# Side-chain replacements in a minibinder against a Chromatiales HSP90-like ATPase

The surface covered by the binder was largely helical, with an adjoining loop, and mixed exposed hydrophobic side chains with many charged ones. It belonged to a histidine kinase-, DNA gyrase B-, and HSP90-like ATPase from Chromatiales, and the binder was a 69-residue miniprotein. All structures and binding outcomes were computed predictions, with no affinity measurements behind them.

Target sequence: MNRELCICAEPEGCILKNGELIFYYVGYFSQNIIHAIGDAVRARLENGETPGAVRRRLFSIFVEMAQNIVHYSSEQLPGGHDPGAEIRAGSVCICREDAHYHIICRNPVTSEWAERLRHVLEDLRQMSRDEIRQAYRRQMREGEPEENSKGAGLGLLTIARDSEGPIDFRLEPGSAGDLIFTLKATL

Starting binder, the initial running best: MSEKEEKAIKKAIKEVEKNPKFHGKIEFKPKGENSGKLSVYTPHKKYPHLIFIENNEDAKEFIEEILSD

Modelled complex:
Amino acid sequence: MNRELCICAEPEGCILKNGELIFYYVGYFSQNIIHAIGDAVRARLENGETPGAVRRRLFSIFVEMAQNIVHYSSEQLPGGHDPGAEIRAGSVCICREDAHYHIICRNPVTSEWAERLRHVLEDLRQMSRDEIRQAYRRQMREGEPEENSKGAGLGLLTIARDSEGPIDFRLEPGSAGDLIFTLKATL
Amino acid sequence: MSEKEEKAIKKAIKEVEKNPKFHGKIEFKPKGENSGKLSVYTPHKKYPHLIFIENNEDAKEFIEEILSD
């Protein structure tokens, strides 16, 4: 397994401070694996006494982060290129620190995708909560514009809608010539 | 998911699909006793948007979001 995907080694990881680890997975993501992991995430959040409203939002964010890994991670298993059959590497972590919950994902991305992510996430950070909700509803009702490559997709809008404040991200050089993308949402 | 709950969700999906604000199609696949998956297909999107539901409240919340002003 690529150690660059390990979130717990990060100085800013909630595990490295006073936080409690609720859920952690490093490995391959596929649609079937997301479904199975989702069951485990639900169980951990219930057993960890996570409030119901927070639990629903954390799960929503987890699903979108896992979908982003399946579709956009640059580390793909051979033979998984067809839509719906993609298997790609990444990691997701859910932790609690004091009164806050953090969900963090990490995956390699191509330089081209990294440029889009930076632009989209910087624009998303400038949007008000009302603008995010409006953008979410519009995309859910109407789909993406035909020239959709420039705006935040429904996945990132969902993460922003369900977060309590700005989404944090980082792009770092990876050992394989790609970049390592880290995204953190806080509740 | 009970047969009654499944029928209610399917009826609500038809109401969403009839609404002129909604330009897509929704596929519902029950998973188990109280869970399922909504696949939302909209124009110009390569992949459907997936919504995992644990109960009828999750489904109602999605429908209210889509149909709200």
């Amino acid at each position: 397994m690529n150690r660059e995907l390990c979130i717990c080694a990060e100085p800013e990881g909630c595990i490295l401070k006073n936080g409690e680890l609720i859920f952690y997975y490093v490995g391959y993501f596929s649609q079937n694996i997301i479904h199975a992991i989702g069951d485990a995430v639900r169980a951990r959040l219930e057993n960890g006494e996570t409030p119901g409203a927070v639990r629903r939002r954390l799960f929503s964010i987890f699903v979108e982060m896992a979908q982003n890994i399946v579709h956009y991670s640059s580390e793909q298993l051979p033979g998984g290129h067809d839509p719906g059959a993609e298997i790609r590497a990444g990691s997701v972590c859910i932790c609690r620190e004091d009164a806050h919950y953090h969900i963090i994902c990490r995956n390699p991305v191509t330089s081209e995708w990294a440029e889009r992510l930076r632009h989209v996430l910087e624009d998303l950070r400038q949007m008000s909560r009302d603008e995010i909700r409006q953008a979410y509803r519009r995309q859910m009702r109407e789909g993406e514009p035909e020239e959709n490559s420039k705006g935040a997709g429904l996945g990132l809008l969902t993460i922003a809608r369900d977060s309590e404040g700005p989404i944090d991200f980082r792009l770092e050089p990876g050992s394989a010539g790609d970049l390592i993308f880290t995204l953190k949402a806080t509740l | 998911m009970s047969e009654k709950e499944e029928k209610a969700i399917k009826k609500a999906i038809k109401e969403v699909e009839k609404n002129p604000k909604f330009h897509g199609k929704i596929e519902f696949k029950p998973k188990g006793e109280n869970s399922g998956k909504l696949s939302v297909y909209t124009p110009h999107k390569k992949y459907p948007h997936l919504i995992f539901i644990e109960n009828n409240e999750d489904a109602k919340e999605f429908i209210e979001e889509i149909l709200s002003d």

(1) With p.His23Asp + p.His49Val, predicted binding was much weaker than for the starting design. Binder His23 had made a backbone hydrogen bond with target Arg141 and touched Glu142, while His49, on strand 3, had rested against target Met140 and Leu154. The variant could not be placed reliably. Charge repulsion from the aspartate or lost packing with the shorter valine may have contributed.

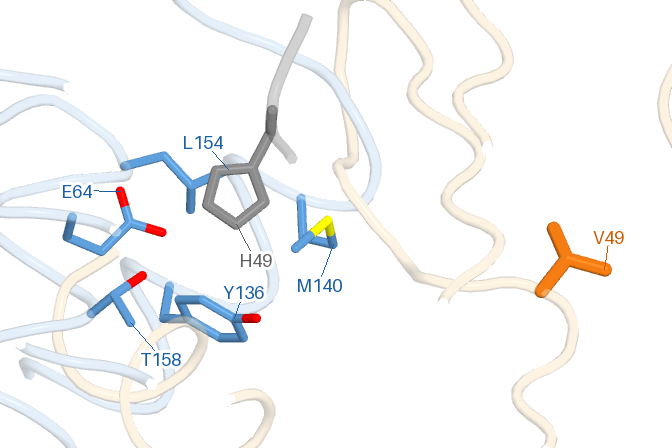
Replacement p.His49Val overlaid on the earlier pose, with the old side chain gray, the new one orange, and target residues including Met140 and Leu154 blue. Here and below, any dashes link polar atoms that lie close in one sampled model; the text follows the consensus of the predictions, so the two can differ.

(2) The modelled interaction got weaker with p.Tyr47Thr + p.Ile51Met + p.Glu54Asp. In the binder's loops, Tyr47 had contacted target His71 and Glu86, and Glu54 had formed salt bridges with target Arg42 and Arg55. Binder Ile51 had only grazed target Met140. No dependable pose emerged, so shortened reach at positions 47 and 54 remained only a possible cause.

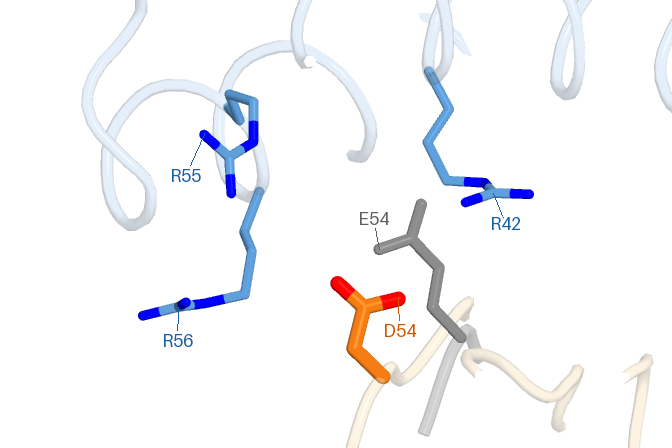
Replacement p.Glu54Asp beside target Arg42, Arg55 and Arg56.

(3) Combining p.Thr42Asp + p.Pro43Arg + p.Leu50Met weakened predicted binding sharply. Binder Thr42 and Pro43 had lain along target residues 142 to 144, and binder Leu50 against target Gln67. The new pose was uncertain. Adding an acid near two target glutamates, or removing the rigid proline, could have disturbed this pairing.

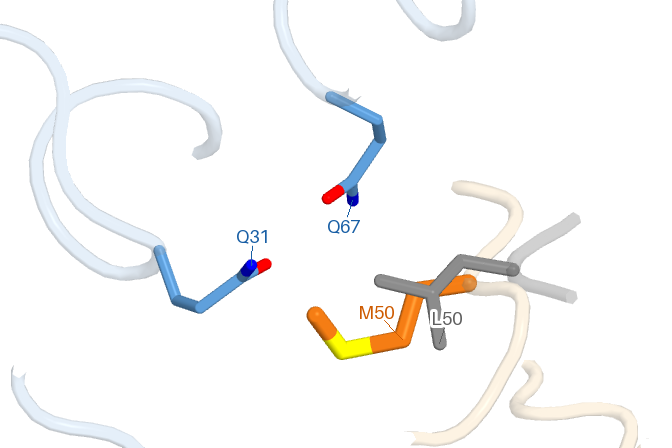
Replacement p.Leu50Met with target Gln31 and Gln67.

(4) The pair p.Phe22Asp + p.His44Asn also gave a much weaker modelled interaction, leaving the start as the running best. Binder Phe22 had brushed target Met140 and Arg141, and binder His44 had touched target Glu144 and Glu146. Without a trustworthy pose, these loop contacts did not explain the size of the loss.

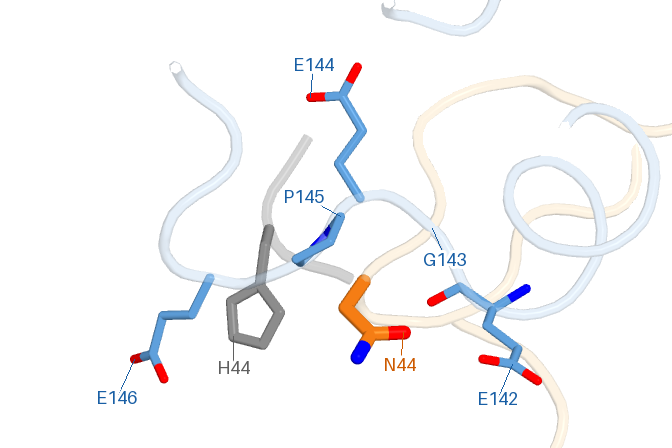
Replacement p.His44Asn overlaid on the earlier pose, beside target residues Glu142 to Glu146.

(5) Predicted binding became much stronger with p.His23Lys + p.Phe52Leu, and both were carried forward. Binder Lys23 kept the backbone hydrogen bond to target Arg141 and added packing against it. On strand 3, Phe52 had touched target His35, Phe59 and Val63, whereas Leu52 lay against Arg42, Arg56 and Phe59. Binder Lys37 also gained contacts with target Asp39 and Phe59. Lysine may have suited the nearby target Glu142, and leucine the aliphatic stems of the arginines, but neither replacement was tested alone.

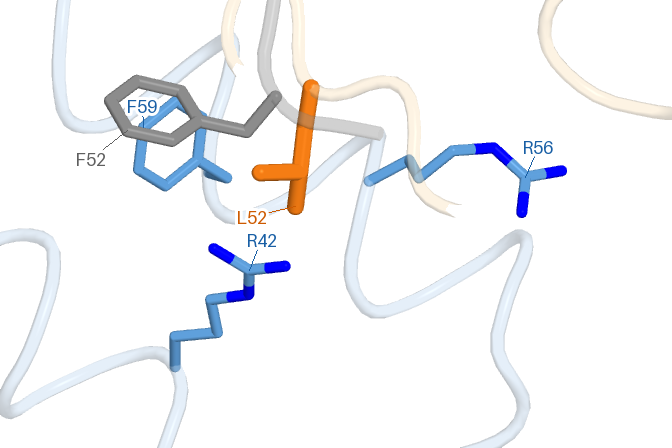
Replacement p.Phe52Leu, with the old binder overlaid on the new pose, near target Arg42, Arg56 and Phe59.

(6) On its own, p.Tyr47Glu made the modelled interaction weaker than that of the running best. The loop tyrosine had lain against target Gln67 and His71; glutamate kept Gln67 but exchanged His71 for Gln31. The backbone hydrogen bond from binder Pro43 to target Glu144 also disappeared. Together with round 2, this suggested that the aromatic ring helped seat the loop.

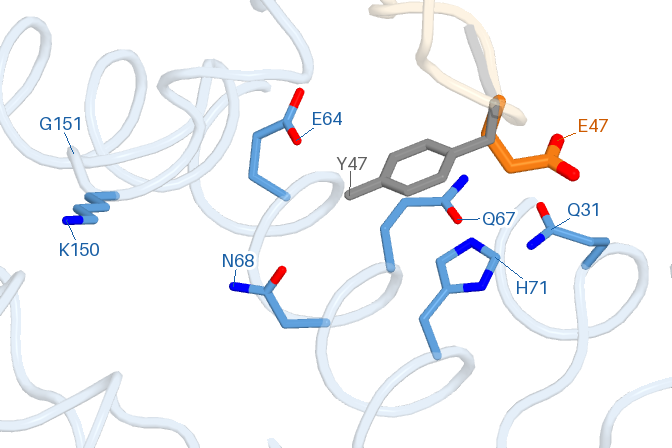
Replacement p.Tyr47Glu among target residues including Gln31, Gln67 and His71.

(7) After p.Asp58Glu + p.Leu67Arg, predicted binding was far weaker. On binder helix 2, Asp58 had formed a salt bridge with target Arg56, while Leu67 had scarcely reached target Arg141. No reliable pose was obtained. A longer acid might have misaligned the bridge, or the new arginine might have been repelled by the target's.

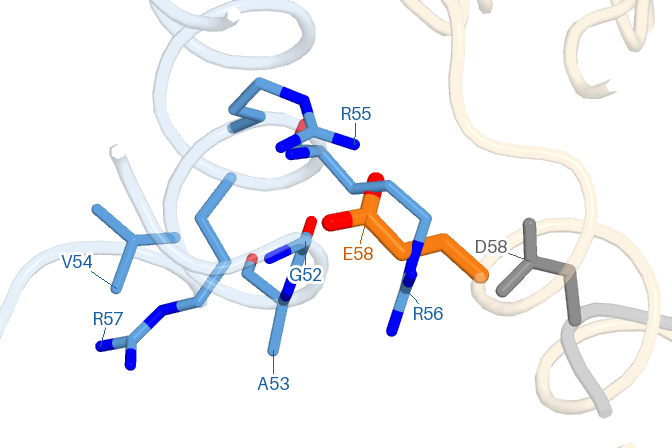
Replacement p.Asp58Glu overlaid on the earlier pose, alongside target residues Gly52 to Arg57.

(8) The replacement p.Glu65Trp greatly weakened the modelled interaction. Binder Glu65, on helix 2, had touched target Tyr136 and formed a salt bridge with Arg161. Tryptophan lay against target Tyr136 and Arg137 but could not replace the ion pair, and binder Lys37 and Glu54 each lost a salt bridge too. Charge appeared to matter more than bulk here.

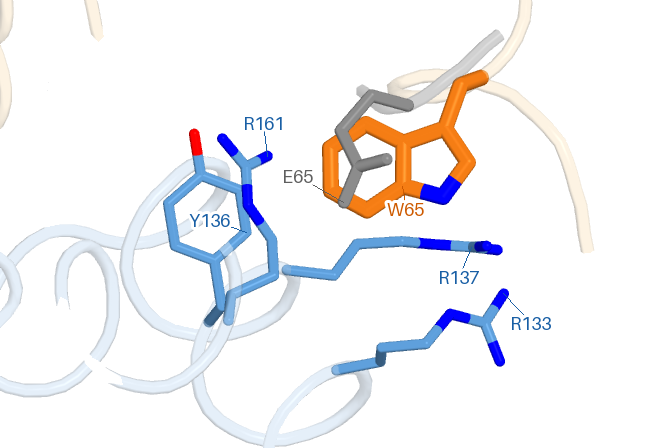
Replacement p.Glu65Trp with target Arg133, Tyr136, Arg137 and Arg161.

(9) For p.Ser35Asp + p.Leu52Ile, predicted binding was again much weaker. Binder Ser35, on strand 2, had hydrogen-bonded to target Arg42, which binder Leu52 also touched. The variant had no well-defined pose. The β-branched isoleucine may have fitted poorly, or aspartate may have failed to substitute for serine despite its complementary charge.

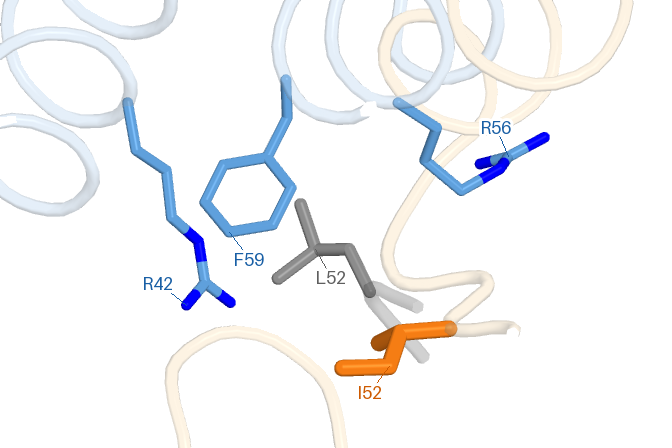
Replacement p.Leu52Ile overlaid on the earlier pose, facing target Arg42, Arg56 and Phe59.

(10) With p.Lys37Ile, the modelled interaction got stronger, giving a new running best. This strand 2 position gave up its salt bridge to target Asp39 but stayed against Phe59, and binder Phe62 regained a contact with target Met140. Binder Glu54 lost both its bridge to target Arg42 and an unfavorable approach to Glu46. A hydrophobic, strand-favoring residue beside an aromatic ring plausibly outweighed the lost ion pairs.

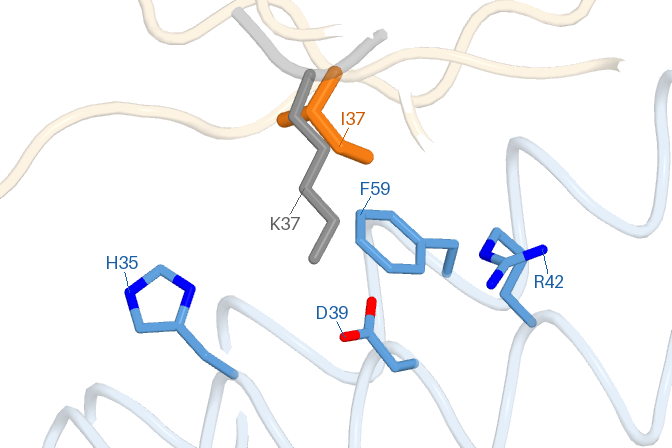
Replacement p.Lys37Ile near target His35, Asp39, Arg42 and Phe59.

(11) Introducing p.Leu52Arg weakened predicted binding. Unlike leucine, the arginine formed a salt bridge with target Asp39, but it brought positive charge close to Arg42 and no longer touched Arg56. Binder Ile37 also lost contact with target Phe59. This arginine-lined site seemed to prefer an uncharged partner.

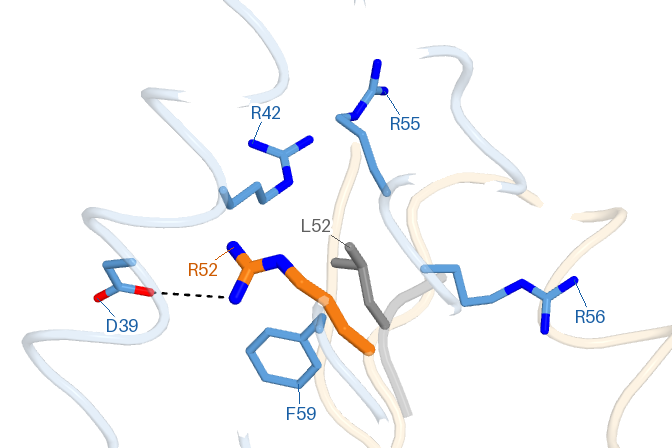
Replacement p.Leu52Arg with target Asp39, Arg42, Arg55, Arg56 and Phe59.

(12) The modelled interaction was far weaker with p.Ile66Lys. Binder Ile66, on helix 2, had rested on target Met140 and made a backbone hydrogen bond to Arg141. Lysine kept only the methionine contact, the pose shifted, and binder Lys23 also lost its hold on target Arg141. A positive charge was probably ill suited to a hydrophobic contact beside an arginine.

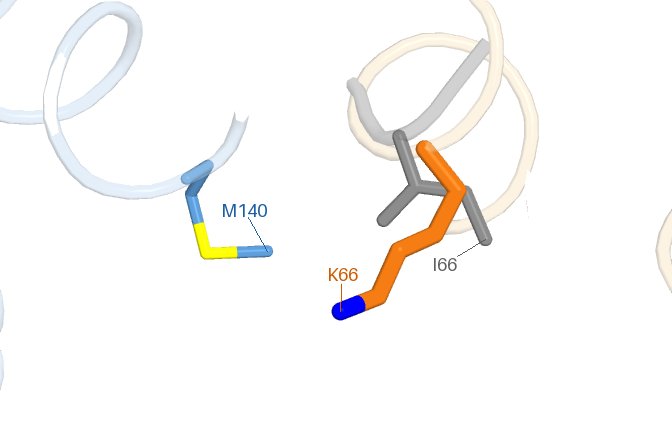
Replacement p.Ile66Lys at target Met140, with the old binder overlaid on the new pose.

(13) Predicted binding was essentially unchanged by p.Glu33Gly, which was not kept. Binder Glu33 had made no persistent target contact, and glycine only grazed target Glu46, consistent with a peripheral loop position.

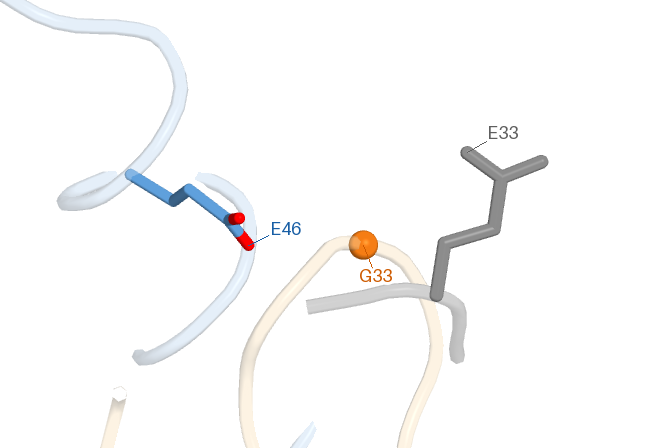
Replacement p.Glu33Gly near target Glu46.

(14) The replacement p.His44Gly strengthened the modelled interaction and was retained. The loop histidine had touched target Glu146, whereas glycine made no lasting contact. Elsewhere, binder Phe22, Tyr47 and Leu50 gained packing against target Arg141, Gln31 and His35, respectively. The benefit was presumably indirect, perhaps because glycine allowed a more relaxed loop conformation.

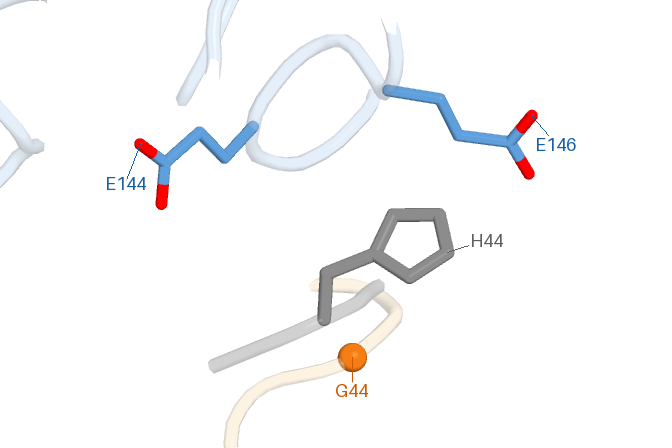
Replacement p.His44Gly beside target Glu144 and Glu146.

(15) With p.Lys45Tyr + p.His49Phe + p.Leu52Trp, predicted binding was stronger, and all three were kept. Binder Lys45 had lacked a stable contact; tyrosine lay against target Gly143, Glu144 and Leu154 and hydrogen-bonded to Gln139 and the Leu154 backbone. Binder Phe49 lost histidine's hydrogen bond to target Glu64 and its contact with Thr158, but still covered Glu64, Met140 and Leu154. Binder Trp52 kept leucine's partners and also reached target Leu45, Glu46 and Arg55. Broader aromatic packing was a likely cause, although the individual contributions were not separated.

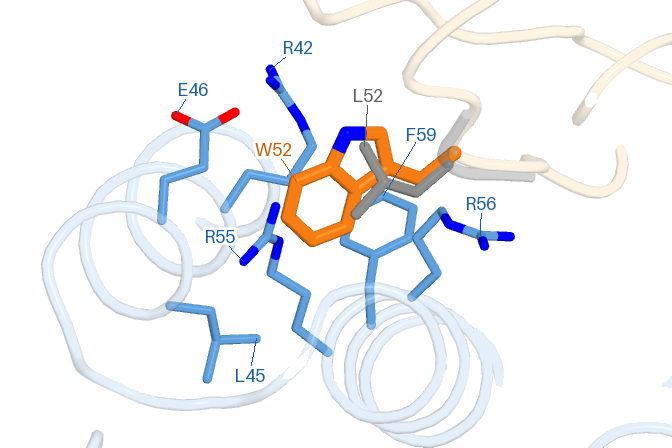
Replacement p.Leu52Trp among target Arg42, Leu45, Glu46, Arg55, Arg56 and Phe59.

The round 15 design was the best overall, with much stronger predicted binding than the start and a confidently modelled interface. Relative to the start, it carried p.His23Lys + p.Lys37Ile + p.His44Gly + p.Lys45Tyr + p.His49Phe + p.Phe52Trp.

Final binder: MSEKEEKAIKKAIKEVEKNPKFKGKIEFKPKGENSGILSVYTPGYKYPFLIWIENNEDAKEFIEEILSD

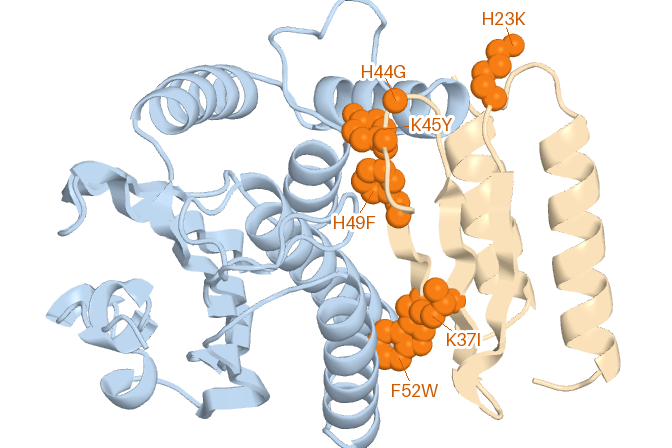
The whole final complex, with the target pale blue, the binder pale orange, and side chains that differ from the start as orange spheres.

Overall, the predictions favored hydrophobic coverage of two target patches. Around target Phe59, this meant binder Ile37, Leu50 and an uncharged residue at 52, where leucine and tryptophan each appeared in favorable combinations. Around target Met140 and Leu154, it meant binder Val40, Phe49, Phe62 and Ile66, with Tyr45 adding both a ring and hydrogen bonds. Backbone hydrogen bonds from binder positions 23 and 43 held target Arg141 and Glu144, and the binder loop fared best with glycine at 44 and tyrosine at 47. Binder acids at 54, 58 and 65 paired with target Arg55, Arg56 and Arg161.

Single replacements argued against positive charge at binder positions 52 and 66, glutamate at 47, and trading the acid at 65 for a bulky ring. Aspartate at binder positions 22, 23, 35 or 42 was also suspect, but each was tested only in combination. An added salt bridge was not enough in itself: near target Phe59, the predictions preferred nonpolar side chains to charged ones that paired with target Asp39.